# Fitting a nanobody to a DUF1934 domain protein

This site on a DUF1934 domain-containing protein from Bacillota mixes greasy strand residues with acidic and polar neighbours. A binder has to cover the hydrocarbon without stripping water from charged groups and leaving them unpaired. All structures and effects here are predicted, and none rests on a binding measurement.

Target sequence: MTQFIVLKDKISDQKIYEGEGTISFEGKEKKKIAFHDKQASYIYKLYKDHCEIISESEMKVCLSLYPCQKGAGTIETPFGVIDVTTQTQKYEISEYLIELAYTLSLQGDEQLFHFGLELIEKE

Starting nanobody: ELQLVESGGGLVQAGGSLTVSCAASGRTIRIFELGWSRQAPGKERELVAGITFAGVTKYADSVKGRFTISRDNAKNTLYLQMNSLKPEDTAMYYCAASRNIVALSRTLSNYQYWGQGTQVTVSG

Co-folded model of the target and the binder:
């Protein structure tokens, strides 16, 4: 199933992606949203109690996010794999919006991310 | 808040070399994507080089093989080594940083922090 989607960086209010995405289901309680452009690919896997975000370009970033708690991730580079941790501050999943805010920690440094993924009904 | 200041621009002969630097303050650059852009008179600003927090680099075709981007997280500094300079490399050079390390983008809109620029002039 395809849908029009918009991925936005909510901190800067900038669109990262706007276009078609593929919606699929893995079992009764899983939803997968996939989209790509010439620069990168993105996969959101929505589970009952957490989600996984996979993005890939020159590096592959895989994050697991759990509501109100710590999660984990990896960044695969040509030079090796880097382990990261996450702490989720906002976790809102609905039929038409996936909104996630989290802190990513790497060797004592932290960065806040805040993304909104909108699933726009075609008709 | 992250602040970026470029330095090292100047006048150089065609075929010469020059290094420009970008000193960061207010925050560490360690988990930022970093880049260099340039704007020649009468032209639009263009990205010329990018480097991820993990050190993966990418270059515009116009500078590939001649320019080298690098970062020194301990000194909180970004560099651009420019070799085999041509008159068409004459531009104001800007360093930039992006908070978004989830996907590397090559559009100017993905960078949230910008320096004021340093002028590089290449004479024939």
């Amino acid at each position: 199933m395809t849908q029009f989607i918009v991925l936005k960086d909510k901190i800067s209010d900038q669109k990262i992606y706007e276009g078609e995405g593929t919606i699929s289901f893995e079992g009764k309680e899983k939803k997968k949203i996939a989209f790509h452009d010439k620069q990168a690919s993105y996969i959101y896997k929505l589970y009952k109690d957490h989600c996984e975000i996979i993005s890939e370009s020159e590096m592959k970033v895989c994050l697991s996010l759990y509501p109100c708690q710590k999660g984990a991730g990896t960044i695969e580079t040509p030079f090796g794999v880097i382990d990261v941790t996450t702490q989720t501050q906002k976790y809102e999943i609905s039929e038409y919006l996936i909104e996630l805010a989290y802190t990513l920690s790497l060797q004592g440094d932290e960065q806040l991310f805040h993304f909104g993924l909108e699933l726009i009904e075609k008709e | 808040e992250l602040q970026l200041v470029e330095s090292g621009g100047g006048l150089v002969q065609a075929g010469g070399s020059l290094t420009v630097s970008c000193a960061a303050s207010g925050r560490t650059i360690r988990i930022f994507e970093l880049g260099w852009s340039r704007q020649a008179p009468g032209k639009e600003r263009e990205l010329v080089a990018g480097i991820t927090f993990a050190g993966v680099t990418k270059y515009a075709d116009s500078v590939k093989g001649r320019f080298t981007i690098s970062r020194d997280n301990a000194k909180n500094t970004l560099y651009l080594q420019m070799n085999s300079l041509k008159p068409e490399d004459t531009a104001m050079y800007y360093c930039a940083a992006s908070r978004n390390i989830v996907a590397l983008s090559r559009t100017l809109s993905n960078y949230q922090y910008w320096g004021q620029g340093t002028q590089v002039t290449v004479s024939g």

Residues are numbered sequentially along each chain, not by an antibody scheme. Each step makes a swap in the binder and is compared with the parent sequence, meaning the best design up to that point.

## CDR2 beside target Thr77

Ala54Trp is predicted to bind worse. The binder's alanine rests against target Thr77, whereas the tryptophan variant cannot be placed reliably. A plausible reading is that the indole needs more room than this spot offers.

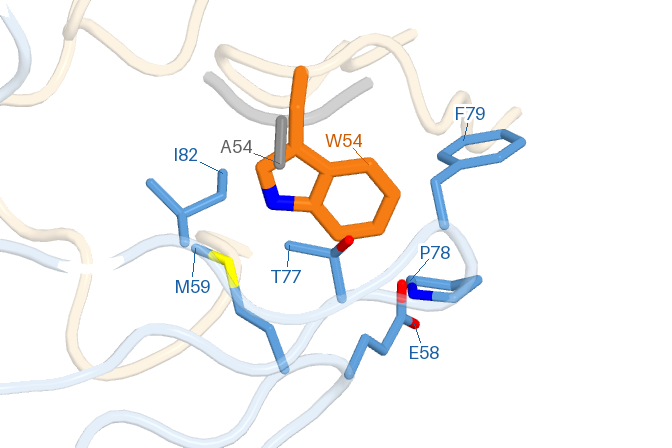
Ala54Trp near target Met59, Thr77 and Phe79, with the old side chain gray, the new one orange and target residues blue. These views use one predicted model apiece and draw its polar contacts as dashes; some don't hold up in repeat predictions, and the text doesn't count them.

With Ala54Pro, predicted binding is essentially unchanged. Proline keeps the contact with target Thr77 and also reaches Met59. A compact residue seems acceptable here, but the parent sequence keeps alanine.

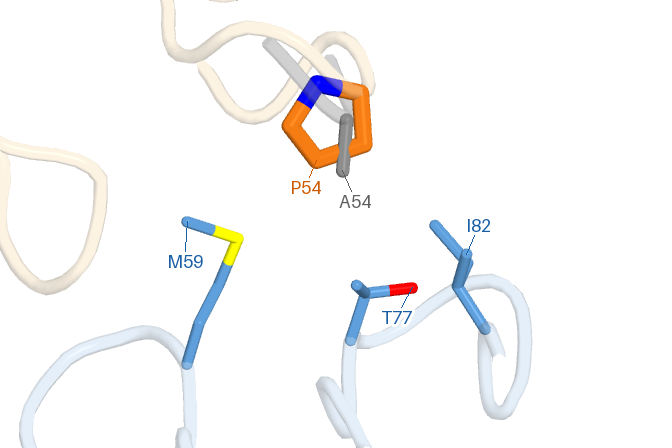
Ala54Pro with target Met59, Thr77 and Ile82.

## The polar side chains of CDR3

Arg106Lys also leaves predicted binding about where it was. Arginine forms a salt bridge with target Glu58 and hydrogen-bonds through its backbone to target Gln39, while lysine simply leans on Gln39. Binder Arg30 gains hydrogen bonding to target Gln107, which may offset the loss.

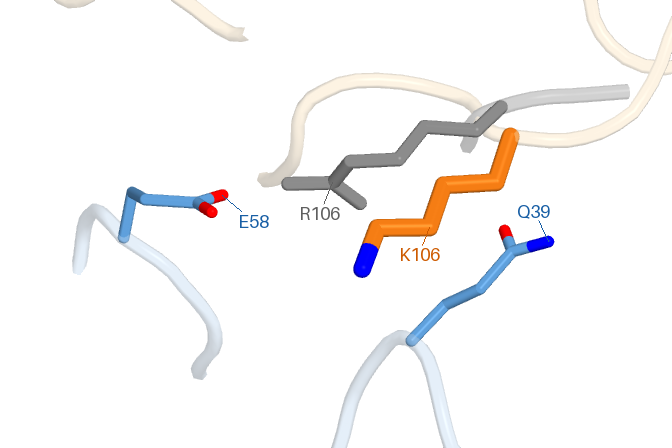
Arg106Lys beside target Gln39 and Glu58.

The Arg99Tyr variant is predicted to bind worse. Arginine pairs with target Asp9 and lies against Ile11 and Gln111; with tyrosine, the binding arrangement becomes uncertain. Tyrosine can donate a hydrogen bond but has no positive charge to offer the aspartate.

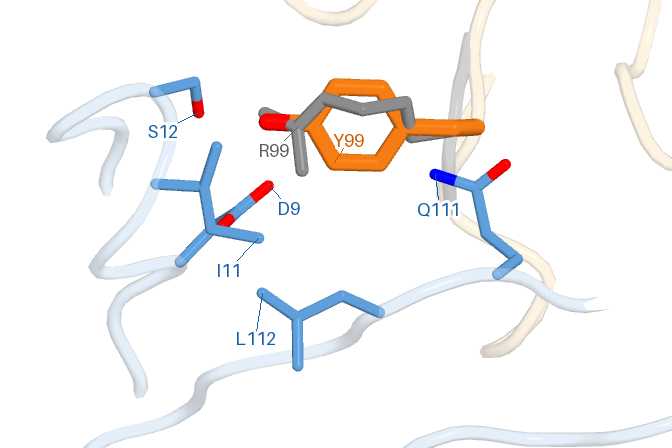
Arg99Tyr among target Asp9, Ile11 and Gln111.

Arg99Leu is predicted to bind far worse, and again no dependable complex emerges. Leucine might imitate arginine's hydrocarbon stem, but it has no polar tip at all. Together, these swaps suggest that pairing with target Asp9 matters.

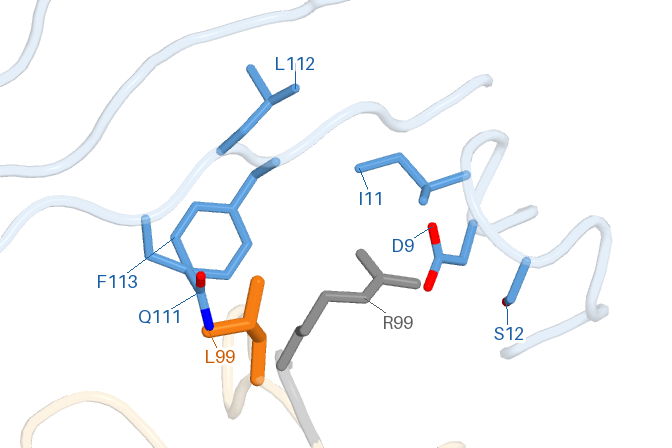
Arg99Leu laid onto the parent's pose, with target Asp9, Ile11 and Gln111.

Ser105Met makes little difference to predicted binding. Either side chain only grazes target Gln39, so methionine probably has little to bury itself against. New interactions nearby, including a salt bridge from binder Arg106 to target Asp37, bring no net benefit.

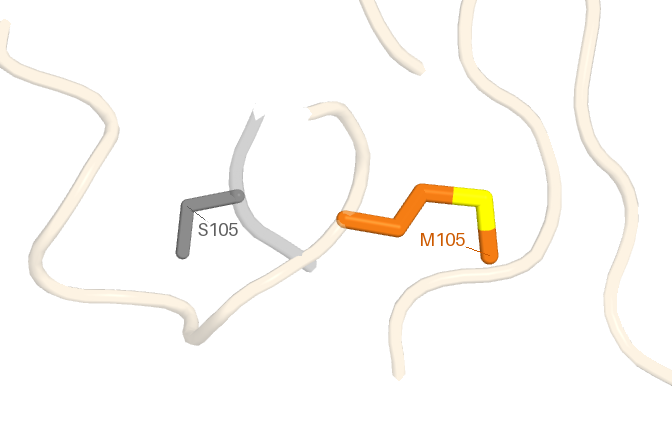
Ser105Met with the old binder laid onto the new pose and no target residue close enough to draw.

## CDR2 and CDR1 around target Leu106

Phe53Glu gives a design predicted to bind far worse. The CDR2 phenylalanine sits among target Met59, Ile75, Ile82 and Leu106, and the glutamate variant finds no convincing fit. Burying a carboxylate among those nonpolar groups would probably cost hydration with nothing in return.

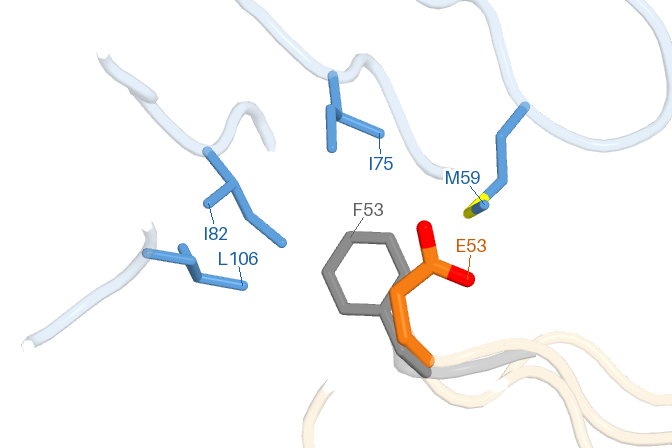
Phe53Glu laid onto the parent's pose, among target Met59, Ile75, Ile82 and Leu106.

Ile31Leu gives a design predicted to bind far better. Isoleucine, in CDR1, touches target Leu106, Asp109, Glu110 and Gln111. Leucine keeps all but Glu110 and adds a hydrogen bond from its backbone to Gln111.

Elsewhere, binder Arg99 bonds to the backbone of target Leu112, and binder Val102 and Ala103 meet target Val61 and Ile16, respectively, although binder Arg27 loses its bond to Gln111. Moving the side-chain branch away from the backbone may let the loop settle more snugly against the strand. Leu31 joins the parent sequence.

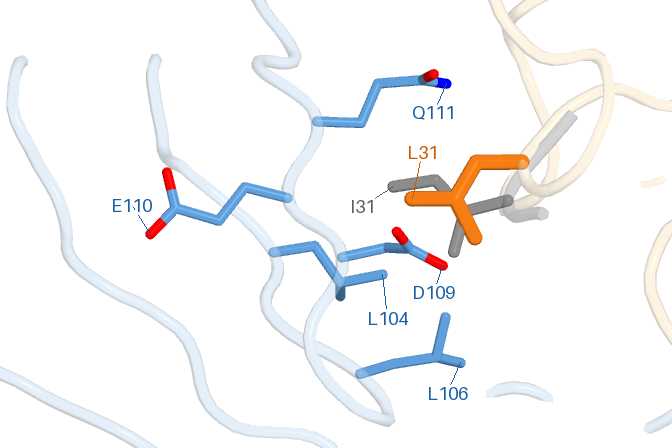
Ile31Leu with target Leu104, Leu106, Asp109, Glu110 and Gln111.

## CDR3 and the edge of CDR2

Ala103Pro is predicted to bind far worse. Alanine touches target Ile16 and makes a backbone hydrogen bond to target Tyr42, while proline meets Met59 instead. Neighbouring binder Val102 loses its hold on target Ser55 and Phe115, suggesting that the rigid ring forces an unfavourable loop shape.

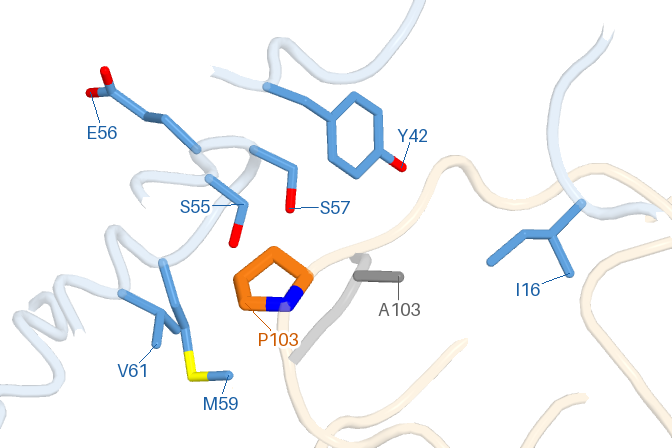
Ala103Pro near target Ile16, Tyr42, Ser55 and Met59.

For Gln112Tyr, the prediction is also far worse binding. Both residues contact target Ser12, but only glutamine hydrogen-bonds to target Gln14. Binder Val102 and Ala103 lose contacts too, so the larger ring may disturb CDR3 beyond the missing bond.

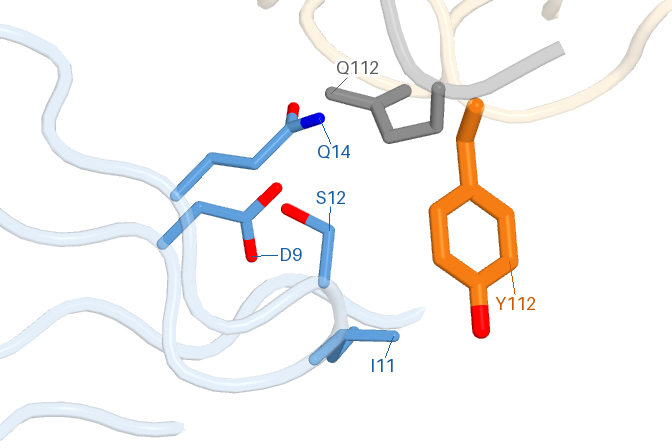
Gln112Tyr beside target Asp9, Ile11, Ser12 and Gln14.

In CDR2, Val56Ser is predicted to bind worse. Valine nestles against target Glu58, Met59, Pro78 and Phe79, whereas serine only brushes the proline and phenylalanine. Some CDR3 hydrogen bonds disappear as well. Serine is probably too small and polar to cover this patch.

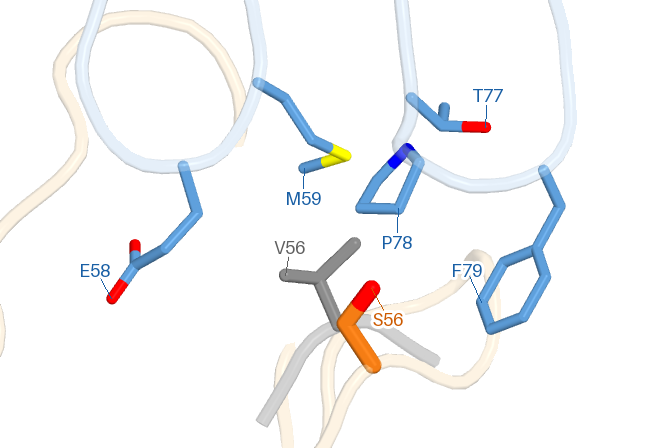
Val56Ser with target Glu58, Met59, Pro78 and Phe79.

Back in CDR3, Ala103Gly is predicted to bind better and is carried forward. Glycine gives up alanine's contacts with target Ile16 and Tyr42 and just skims Ser57, Glu58 and Met59. The binder shifts: its Arg27 gains hydrogen bonds to target Gln111 and the Glu110 backbone, and its Phe32 meets Gln111, while some CDR2 packing is lost.

Since proline and glycine both lose alanine's contacts, that loss cannot explain their opposite outcomes. Backbone freedom is a likelier explanation.

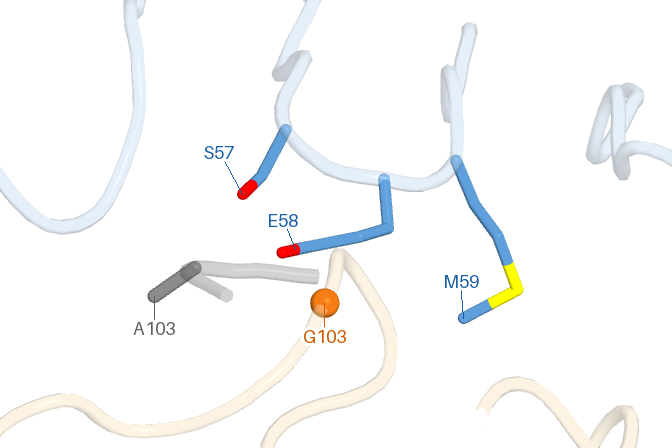
Ala103Gly with the old binder laid onto the new pose, near target Ser57, Glu58 and Met59.

## CDR1 along the acidic strand

With Arg27Ser, the nanobody is predicted to bind far worse. Arginine reaches target Gln111 and the Glu110 backbone, while serine makes no lasting contact. Binder Ile101 and Val102 also lose packing, and gains elsewhere, such as a salt bridge from binder Lys58 to target Glu58, do not compensate. Arginine's length and charge may both suit this acidic stretch.

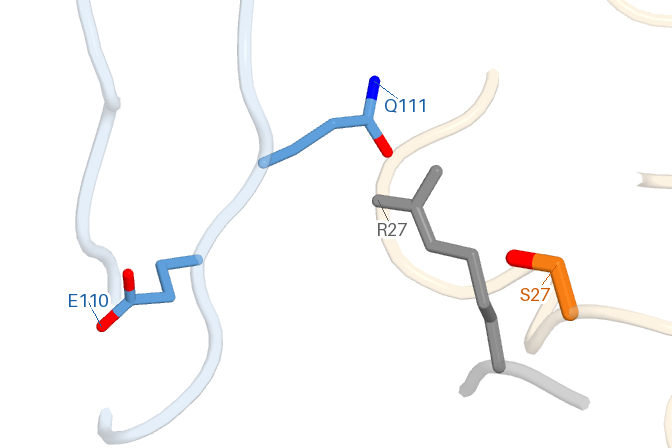
Arg27Ser beside target Glu110 and Gln111.

Thr28Tyr comes out about level with the parent sequence in predicted binding and is not kept. Threonine touches target Asp109, whereas tyrosine spreads over Glu110, Gln111 and Leu112. Binder Arg27 and Leu31 lose their hydrogen bonds to this strand, so the new packing may stand in for them.

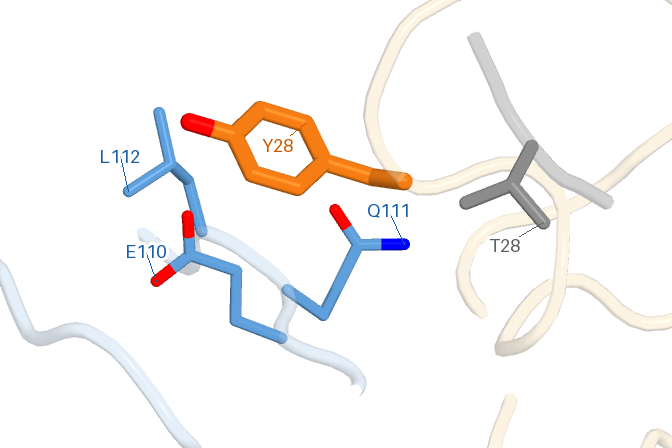
Thr28Tyr with the old binder laid onto the new pose, alongside target Glu110, Gln111 and Leu112.

## Around target Glu58 and Met59

Phe53Leu is predicted to bind better and enters the parent sequence. Phenylalanine contacts target Met59, Ile75 and Ile82, but leucine keeps only Ile75, so the local contacts do not explain the gain. The smaller hydrophobe may help CDR1 seat itself: binder Thr28 now hydrogen-bonds to target Asp109, and binder Arg30 and Leu31 reach target Leu106 and Leu104, respectively.

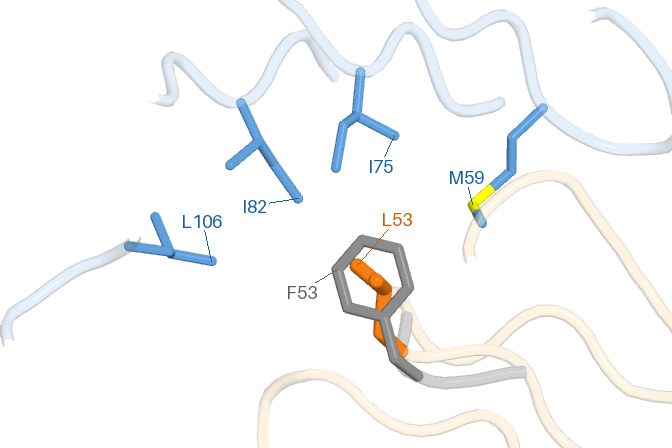
Phe53Leu among target Met59, Ile75, Ile82 and Leu106.

Predicted binding gets worse with Arg106Gly. Arginine engages target Gln39 and pairs with Glu58, while glycine holds on to neither, and binder Leu104 stops packing against Glu58. Since lysine is tolerated in an earlier parent without the salt bridge, a long, positive side chain may matter more than that particular pairing.

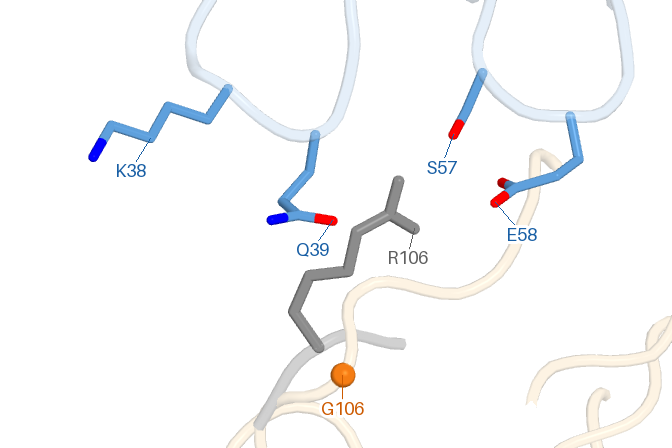
Arg106Gly near target Lys38, Gln39, Ser57 and Glu58.

## The whole interface

The best design combines Ile31Leu, Ala103Gly and Phe53Leu, and is predicted to bind far better than the start.

Final nanobody: ELQLVESGGGLVQAGGSLTVSCAASGRTIRLFELGWSRQAPGKERELVAGITLAGVTKYADSVKGRFTISRDNAKNTLYLQMNSLKPEDTAMYYCAASRNIVGLSRTLSNYQYWGQGTQVTVSG

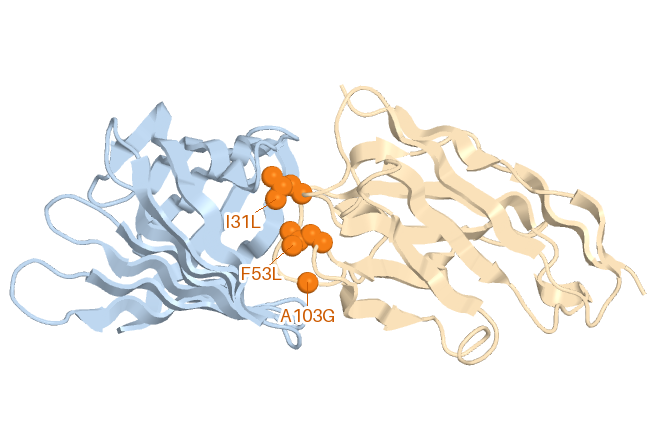
The final complex, with the target pale blue, the binder pale orange and the side chains that differ from the start as orange spheres.

The predictions favor medium-sized hydrophobes on the target's nonpolar patches. That means leucine at binder position 31 against target Leu104 and Leu106, leucine at 53 against target Ile75, and valine at 56 against target Pro78. They also favor a compact residue at binder position 54 and flexible glycine at 103.

Around these, they favor long polar side chains on the binder: Arg27 toward target Glu110 and Gln111, Arg99 toward target Asp9, arginine or possibly lysine at 106 by target Gln39, and glutamine over tyrosine at 112. Extra bulk at binder positions 28 and 105 brings no predicted gain. The changes to avoid are an acid at 53, a large ring at 54, proline at 103, an uncharged residue at 99, and trimming the side chains at 27, 56 or 106.